Nanobody variants against an arthropod barrier-to-autointegration factor-like protein

The target is a barrier-to-autointegration factor-like protein from Pancrustacea. The site is a mostly helical surface, with a hydrophobic center and polar side chains nearby. All structures and binding outcomes here come from computation, not experiment.

Target sequence: MSSTSQKHRNFVAEPMGEKPVTELAGVGEVLGSRLESQGFDKASVVLGQFLVLKKNKELFQDWMKDVCGANTKQSSDCYQCLSDWCDEFL

Starting nanobody: QLQLVESGGGLVQAGGSLRLSCTASGSTDIMGWFRQGPGKEREFVATIFLEIDFTYYADSVKGRFTISRDNAKNTLYLQMNSLKSEDTAVYYCAALSLGDPVGQVWGKGTRVTVSS

The two are predicted to dock like this:
Amino acid sequence: MSSTSQKHRNFVAEPMGEKPVTELAGVGEVLGSRLESQGFDKASVVLGQFLVLKKNKELFQDWMKDVCGANTKQSSDCYQCLSDWCDEFL
Amino acid sequence: QLQLVESGGGLVQAGGSLRLSCTASGSTDIMGWFRQGPGKEREFVATIFLEIDFTYYADSVKGRFTISRDNAKNTLYLQMNSLKSEDTAVYYCAALSLGDPVGQVWGKGTRVTVSS
């Protein structure tokens, strides 16, 4: 049984467009502000990192920990959100 | 179609330095370096987001390797210092455009051998 959040379902329901990084599951205002301060203000830029790491979950989680201080739950939620979005739209 | 050409590989003694180059035939959004050691899977080394100038490194190379670029020449560099035998690998340049995310492109690789 899936335990996906409403935020997750909302994100994967439509093309990403110019959505801010805070619309990604697992990324609230604190993580979002940290990502934005590093230049990651849009979900599409975070998707770029996800893709260049070849969707490797451990590498992506390490990156999120390093760039914005995400914990394992937050980075896992974000990973799954991007993975499911890619399955729908790529 | 985007093409990547790596250069700068060679034989170097442990503790030494080497600079790798990767020239892209067109514009990209993200570039990076990966490597594959003997009998190992290809592994991440470093990435750079060109527009925001954000760099990220694998833990095993932090403090020793520096990724940089020359936008005028469409060239990515990897400065490798304090080389160790475990850095021996074929180093691959990779690039991705956000407008074509399924089109991640790889170079042919350049061999780096670190001898003790």

Numbering is sequential along each chain and follows no antibody scheme. The binder covers target F40, the helix from V45 to L53, and the neighboring W63, D66 and V67. Each round mutates the reference, meaning the best binder so far, beginning with the starting nanobody.

Round 1 is T47Y, at the base of CDR2, where threonine touches target V52. With this mutation, the target is predicted to find the binder a looser partner. No reliable pose emerges; tyrosine may be too bulky here.

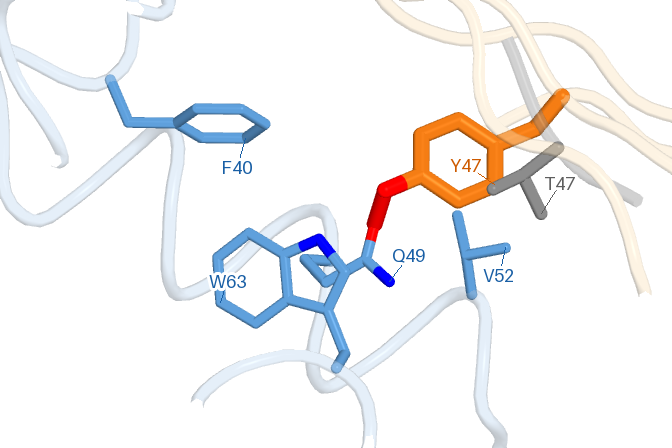
T47Y near target F40, Q49, V52 and W63, with the old side chain gray, the new one orange and target residues blue. In every panel, a dashed line is a polar contact in that particular model; the text follows the consensus of the predictions, so the two can differ.

Round 2 is T47I+P101L. T47 meets target V52, and P101 in CDR3 rests on target L51 and L90. Given this pair, the model expects diminished binding. The new contacts are uncertain, and either extra bulk at 47 or lost loop rigidity could be responsible.

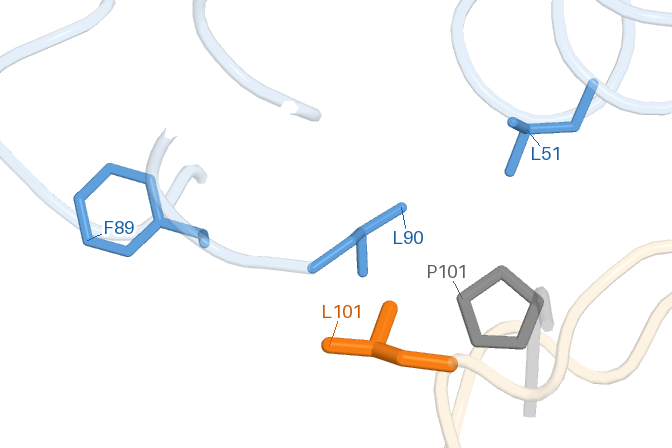
P101L beside target L51, F89 and L90.

Round 3 is F49S+L98T. F49 in CDR2 lies across target F40, V45, G48 and Q49, while L98 in CDR3 grazes target S44 and G48. The variant is predicted to associate less readily than the reference and has no dependable placement. Losing the broad ring is a plausible cause, though the mutations are not separated.

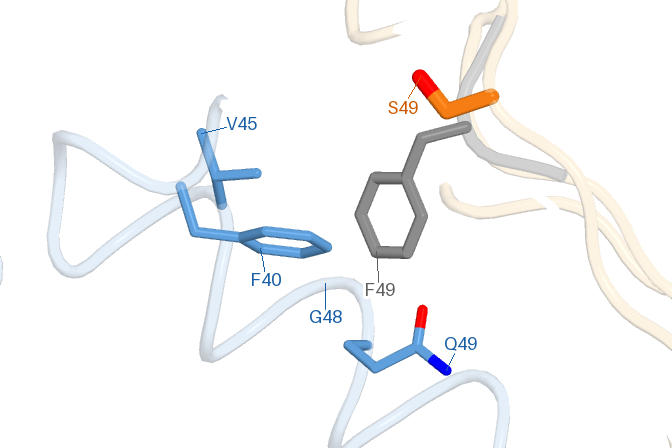
F49S facing target F40, V45, G48 and Q49.

Round 4 is I30N, replacing a CDR1 isoleucine that touches target G48 and V52. This binder underperforms the reference in the prediction. Its pose is unresolved, but a polar amide probably suits that nonpolar patch poorly.

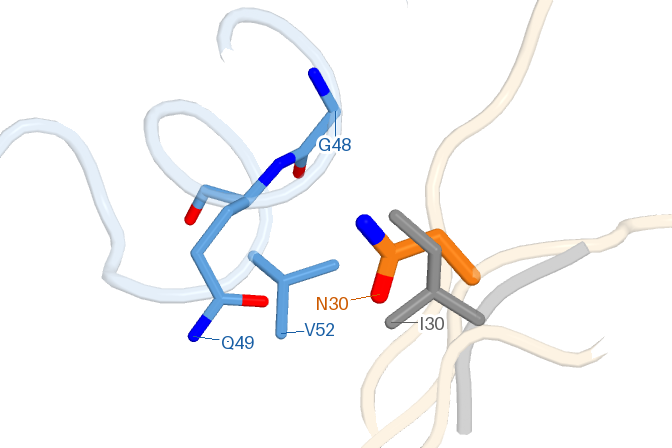
I30N near target G48, Q49 and V52.

Round 5 is T47A+L98F, altering the threonine against target V52 and the leucine skimming target S44 and G48. With both built in, the binder is expected to be a looser partner. It cannot be placed with confidence. Alanine may leave a gap, or phenylalanine may crowd the helix.

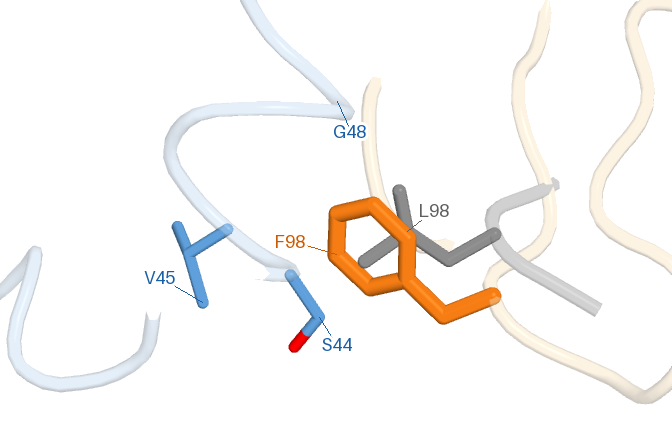
L98F beside target S44, V45 and G48.

Round 6 is F54L+Q104L. F54 in CDR2 contacts target Q38, F40 and V67, and Q104 in CDR3 hydrogen-bonds to the backbone of target V52. Given these leucines, modelled binding is diminished and the pose is unclear. A ring and a hydrogen-bonding group disappear together, so either could matter.

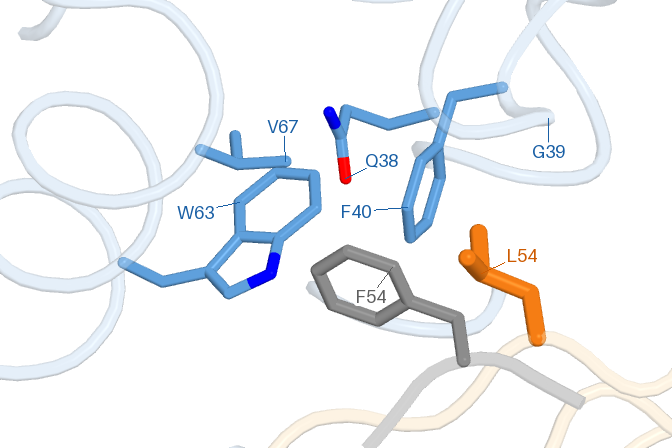
F54L among target Q38, G39, F40, W63 and V67.

Round 7 is I52T+F54M. I52 in CDR2 covers target loop residues G39 and F40, next to F54 on target Q38, F40 and V67. The variant is computed to associate less readily, with no settled pose. Both mutations may thin the hydrophobic cover over target F40.

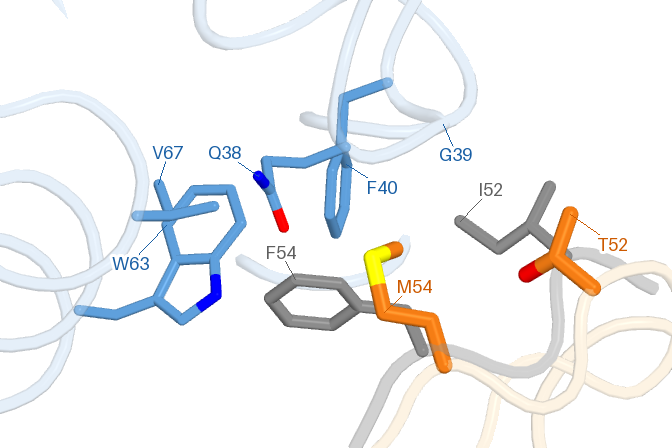
I52T+F54M around target Q38, G39, F40 and V67.

Round 8 is F54L+Q104Y, replacing the ring against target Q38, F40 and V67 and the amide bonded to target V52. The binder is predicted to underperform the reference. Without trustworthy contacts, the two contributions cannot be told apart.

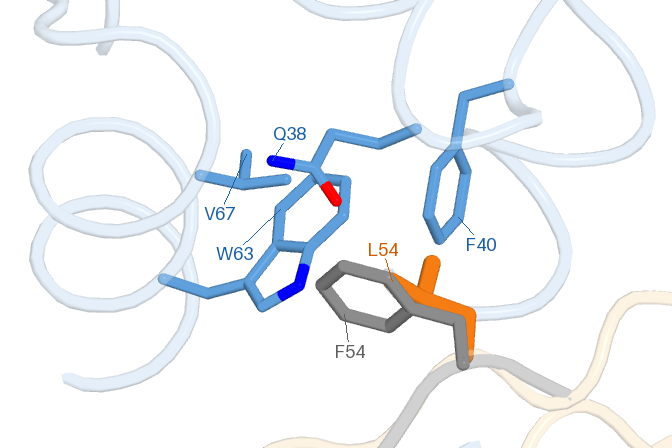
F54L laid onto the reference pose, near target Q38, F40, W63 and V67.

Round 9 is Y56V. This tyrosine, on the strand leaving the CDR2 loop, lies against target W63 and D66 and hydrogen-bonds to the latter. With valine, the target is predicted to find the binder a far looser partner. No firm pose results. Valine probably lacks the reach to cover the tryptophan.

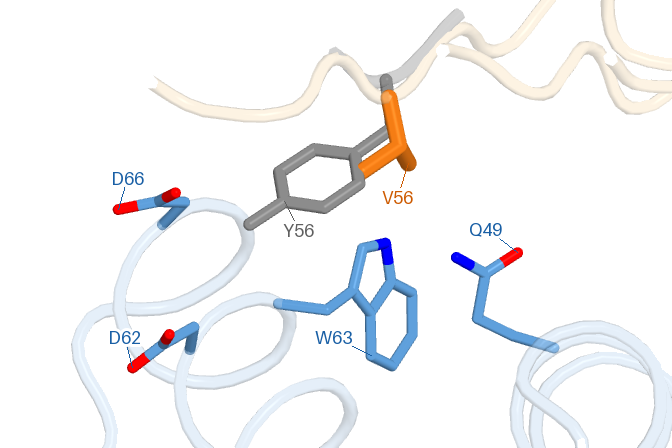
Y56V laid onto the reference pose, near target Q49, D62, W63 and D66.

Round 10 is F54I, exchanging the ring that meets target Q38, F40 and V67. Given isoleucine, the model expects diminished binding. Placement is uncertain, but a short, branched side chain may substitute poorly for a flat aromatic face.

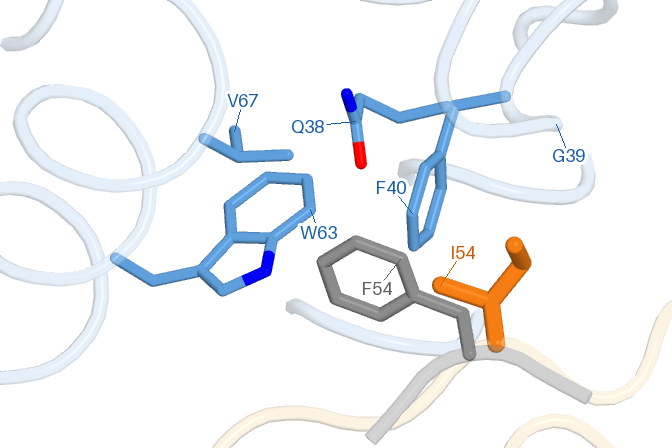
F54I among target Q38, G39, F40, W63 and V67.

Round 11 is F54L alone, at the same contact with target Q38, F40 and V67. The variant is predicted to associate less readily, again without a reliable pose. This supports a preference for a ring, and F54L could by itself account for rounds 6 and 8. The starting nanobody is still the reference.

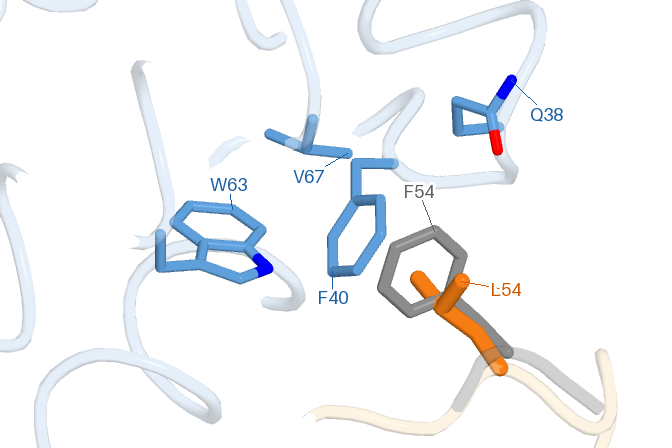
F54L beside target Q38, F40, W63 and V67.

Round 12 is Q104F, replacing the glutamine bonded to the backbone of target V52. This binder is predicted to outbind the reference and takes its place. F104 lies against target V52 and K54, and binder L98 settles onto target G48. The added nonpolar contact apparently outweighs the lost hydrogen bond.

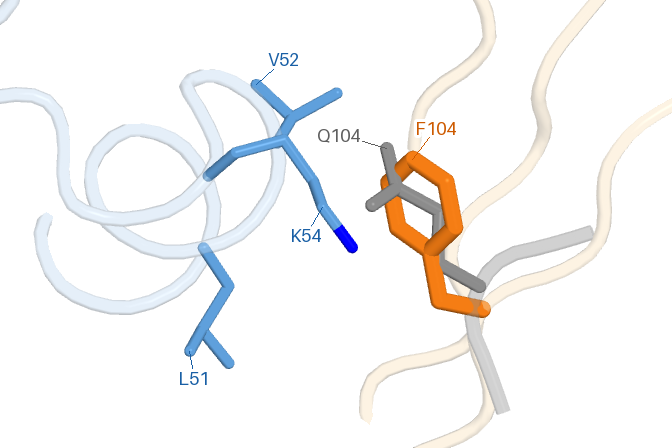
Q104F near target L51, V52 and K54.

Round 13 is L96P+F104R. L96 in CDR3 covers target G48, L51 and V52, and F104 meets target V52 and K54. With these introduced, the binder is expected to be a much looser partner. Its pose is undetermined. Proline may distort the loop, and arginine may be repelled by target K54.

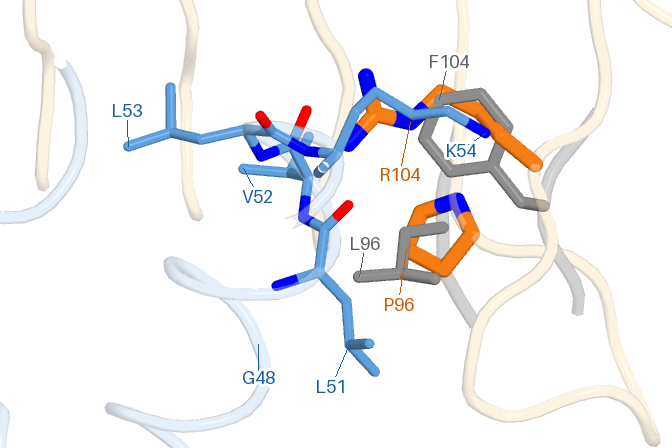
L96P+F104R laid onto the reference pose, near target G48, L51, V52 and K54.

Round 14 is I52Q, at the contact with target G39 and F40. Given glutamine, the model expects greatly diminished binding and offers no convincing pose. A flexible polar side chain is probably a poor cap for the target's phenyl ring.

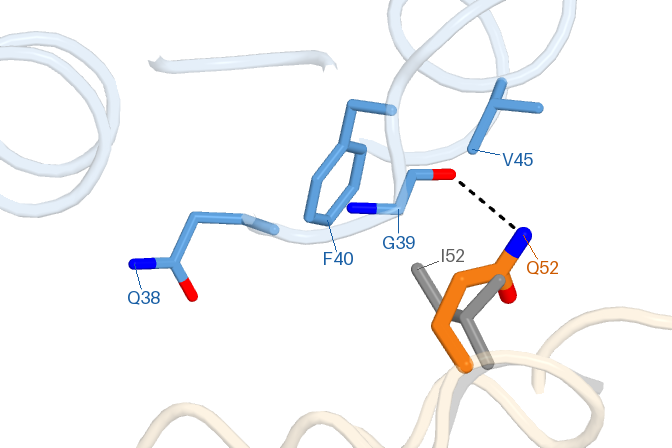
I52Q beside target Q38, G39, F40 and V45.

Round 15 is F49Y+V102I. F49 spans target F40, V45, G48 and Q49, while V102 in CDR3 only brushes target L51 and L90. The variant is predicted to associate far more readily and becomes the reference. Y49 still touches target F40, V45 and Q49, and hydrogen-bonds to both the side chain and backbone of that glutamine. I102 reaches target W85 and L90.

In the binder framework, F34 and F44 gain contact with target V52, and the R42 backbone bonds to target K54. Binder I30 loses target V52, binder F54 loses target Q38, and binder K62 gives up its salt bridge to target D66. The new hydroxyl and the longer aliphatic side chain may both contribute to the gain.

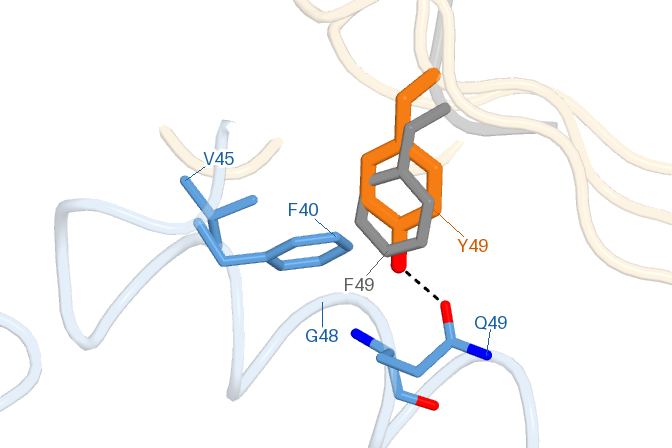
F49Y facing target F40, V45, G48 and Q49.

Round 16 is F54Y, on the ring now touching target F40 and V67. In the model, this binder outbinds the reference, so the mutation is carried forward. Y54 keeps both contacts and hydrogen-bonds to target W63, while binder Y56 loses its bond to target D66. Tyrosine likely helps by preserving the aromatic face while giving the indole a polar partner.

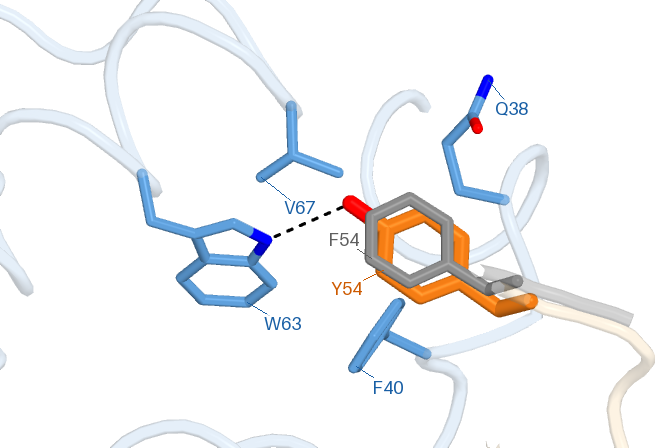
F54Y among target Q38, F40, W63 and V67.

Round 17 is Y49F+Y54F, removing the hydroxyls bonded to target Q49 and W63. With both gone, the target is predicted to find the binder a far looser partner, and the reference stays. The rings remain in contact, but their hydrogen bonds vanish, as do the framework contacts gained in round 15. Other contacts appear, including binder I30 with target V52, yet evidently do not compensate. Since I102 is retained, the result points to the two hydroxyls, taken together.

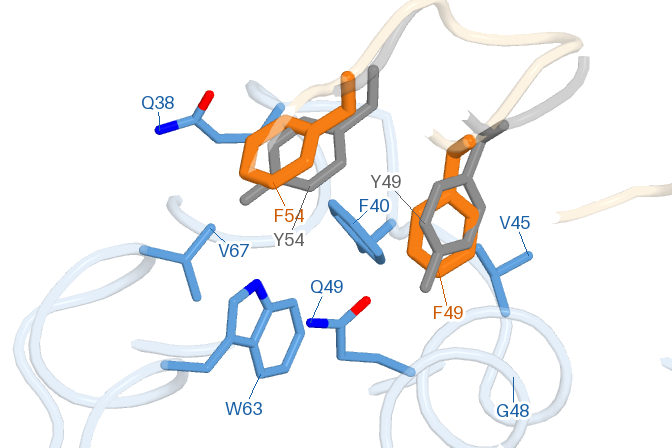
Y49F+Y54F near target F40, V45, Q49, W63 and V67.

Round 18 is D53G, at a CDR2 aspartate with no persistent target contact. Given glycine, the model expects essentially unaltered binding, and D53 is kept. G53 also makes no lasting contact, which may explain the tolerance, although binder I52 slips off target F40.

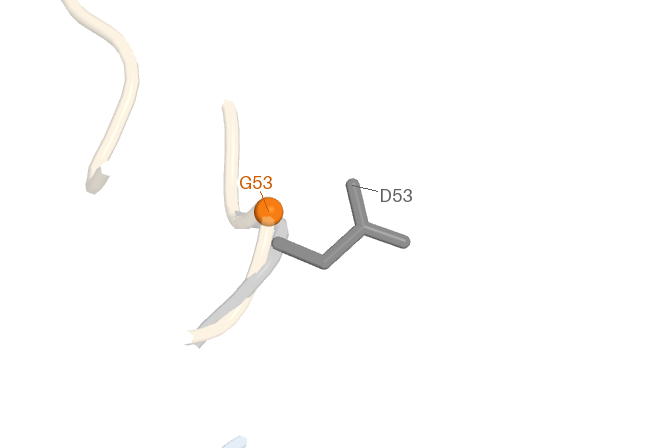
D53G, with no target residue close enough to draw.

Round 19 is I52P+L98N. I52 covers target G39 and F40, and L98 rests on target G48. The variant is predicted to associate far less readily and is set aside. No dependable pose forms. Proline may reshape CDR2, and asparagine brings polarity to a nonpolar contact; either could be costly.

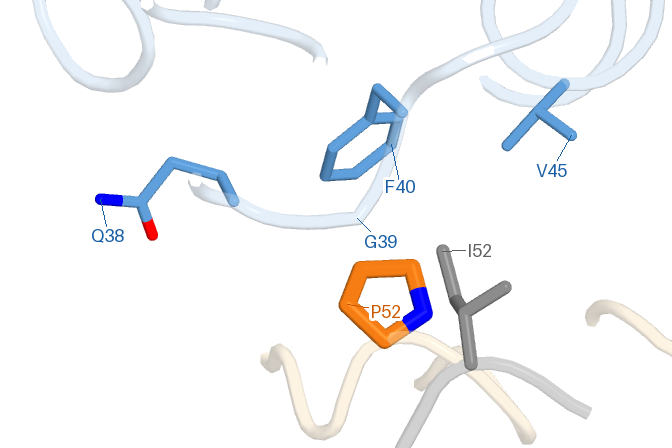
I52P beside target Q38, G39, F40 and V45.

The best design overall comes from round 16 and carries F49Y+F54Y+V102I+Q104F. It is predicted to bind far better than the start, with a confidently modelled interface in which F104 now rests on target L51.

Final nanobody: QLQLVESGGGLVQAGGSLRLSCTASGSTDIMGWFRQGPGKEREFVATIYLEIDYTYYADSVKGRFTISRDNAKNTLYLQMNSLKSEDTAVYYCAALSLGDPIGFVWGKGTRVTVSS

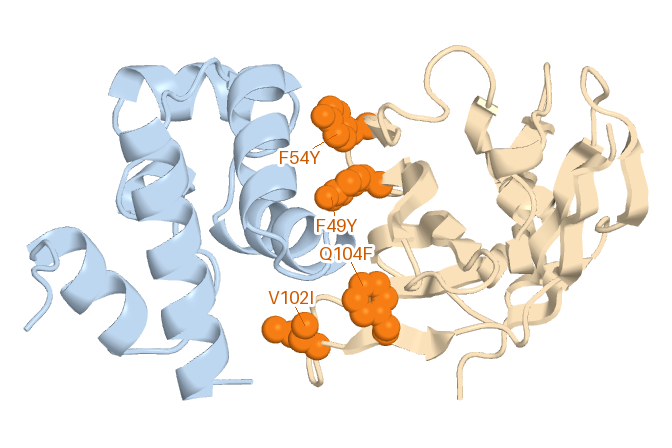
The whole final complex, target pale blue and binder pale orange, with the side chains of F49Y+F54Y+V102I+Q104F as orange spheres.

Against this target, the predictions favor broad hydrophobic cover with a few well-placed hydrogen bonds. Tyrosines at binder positions 49 and 54 supply both, sharing target F40 while bonding to target Q49 and W63, and binder Y56 adds a ring against that tryptophan. Binder I52 suits target G39 and F40, while binder I30, L96 and L98 surround target G48, whose lack of a side chain allows close approach. The compact T47 joins framework F34 and F44 around target V52. In CDR3, phenylalanine is favored over glutamine at 104, and I102 extends the interface to target W85 and L90, though its separate benefit is untested.

The predictions argue against polar amides at 30 and 52, aliphatic replacements for the rings at 54 and 56, a bulky ring at 47, and removing the hydroxyls at 49 and 54 together. Proline at 52 or 96 and arginine at 104 also warrant caution, although each appears only alongside another mutation.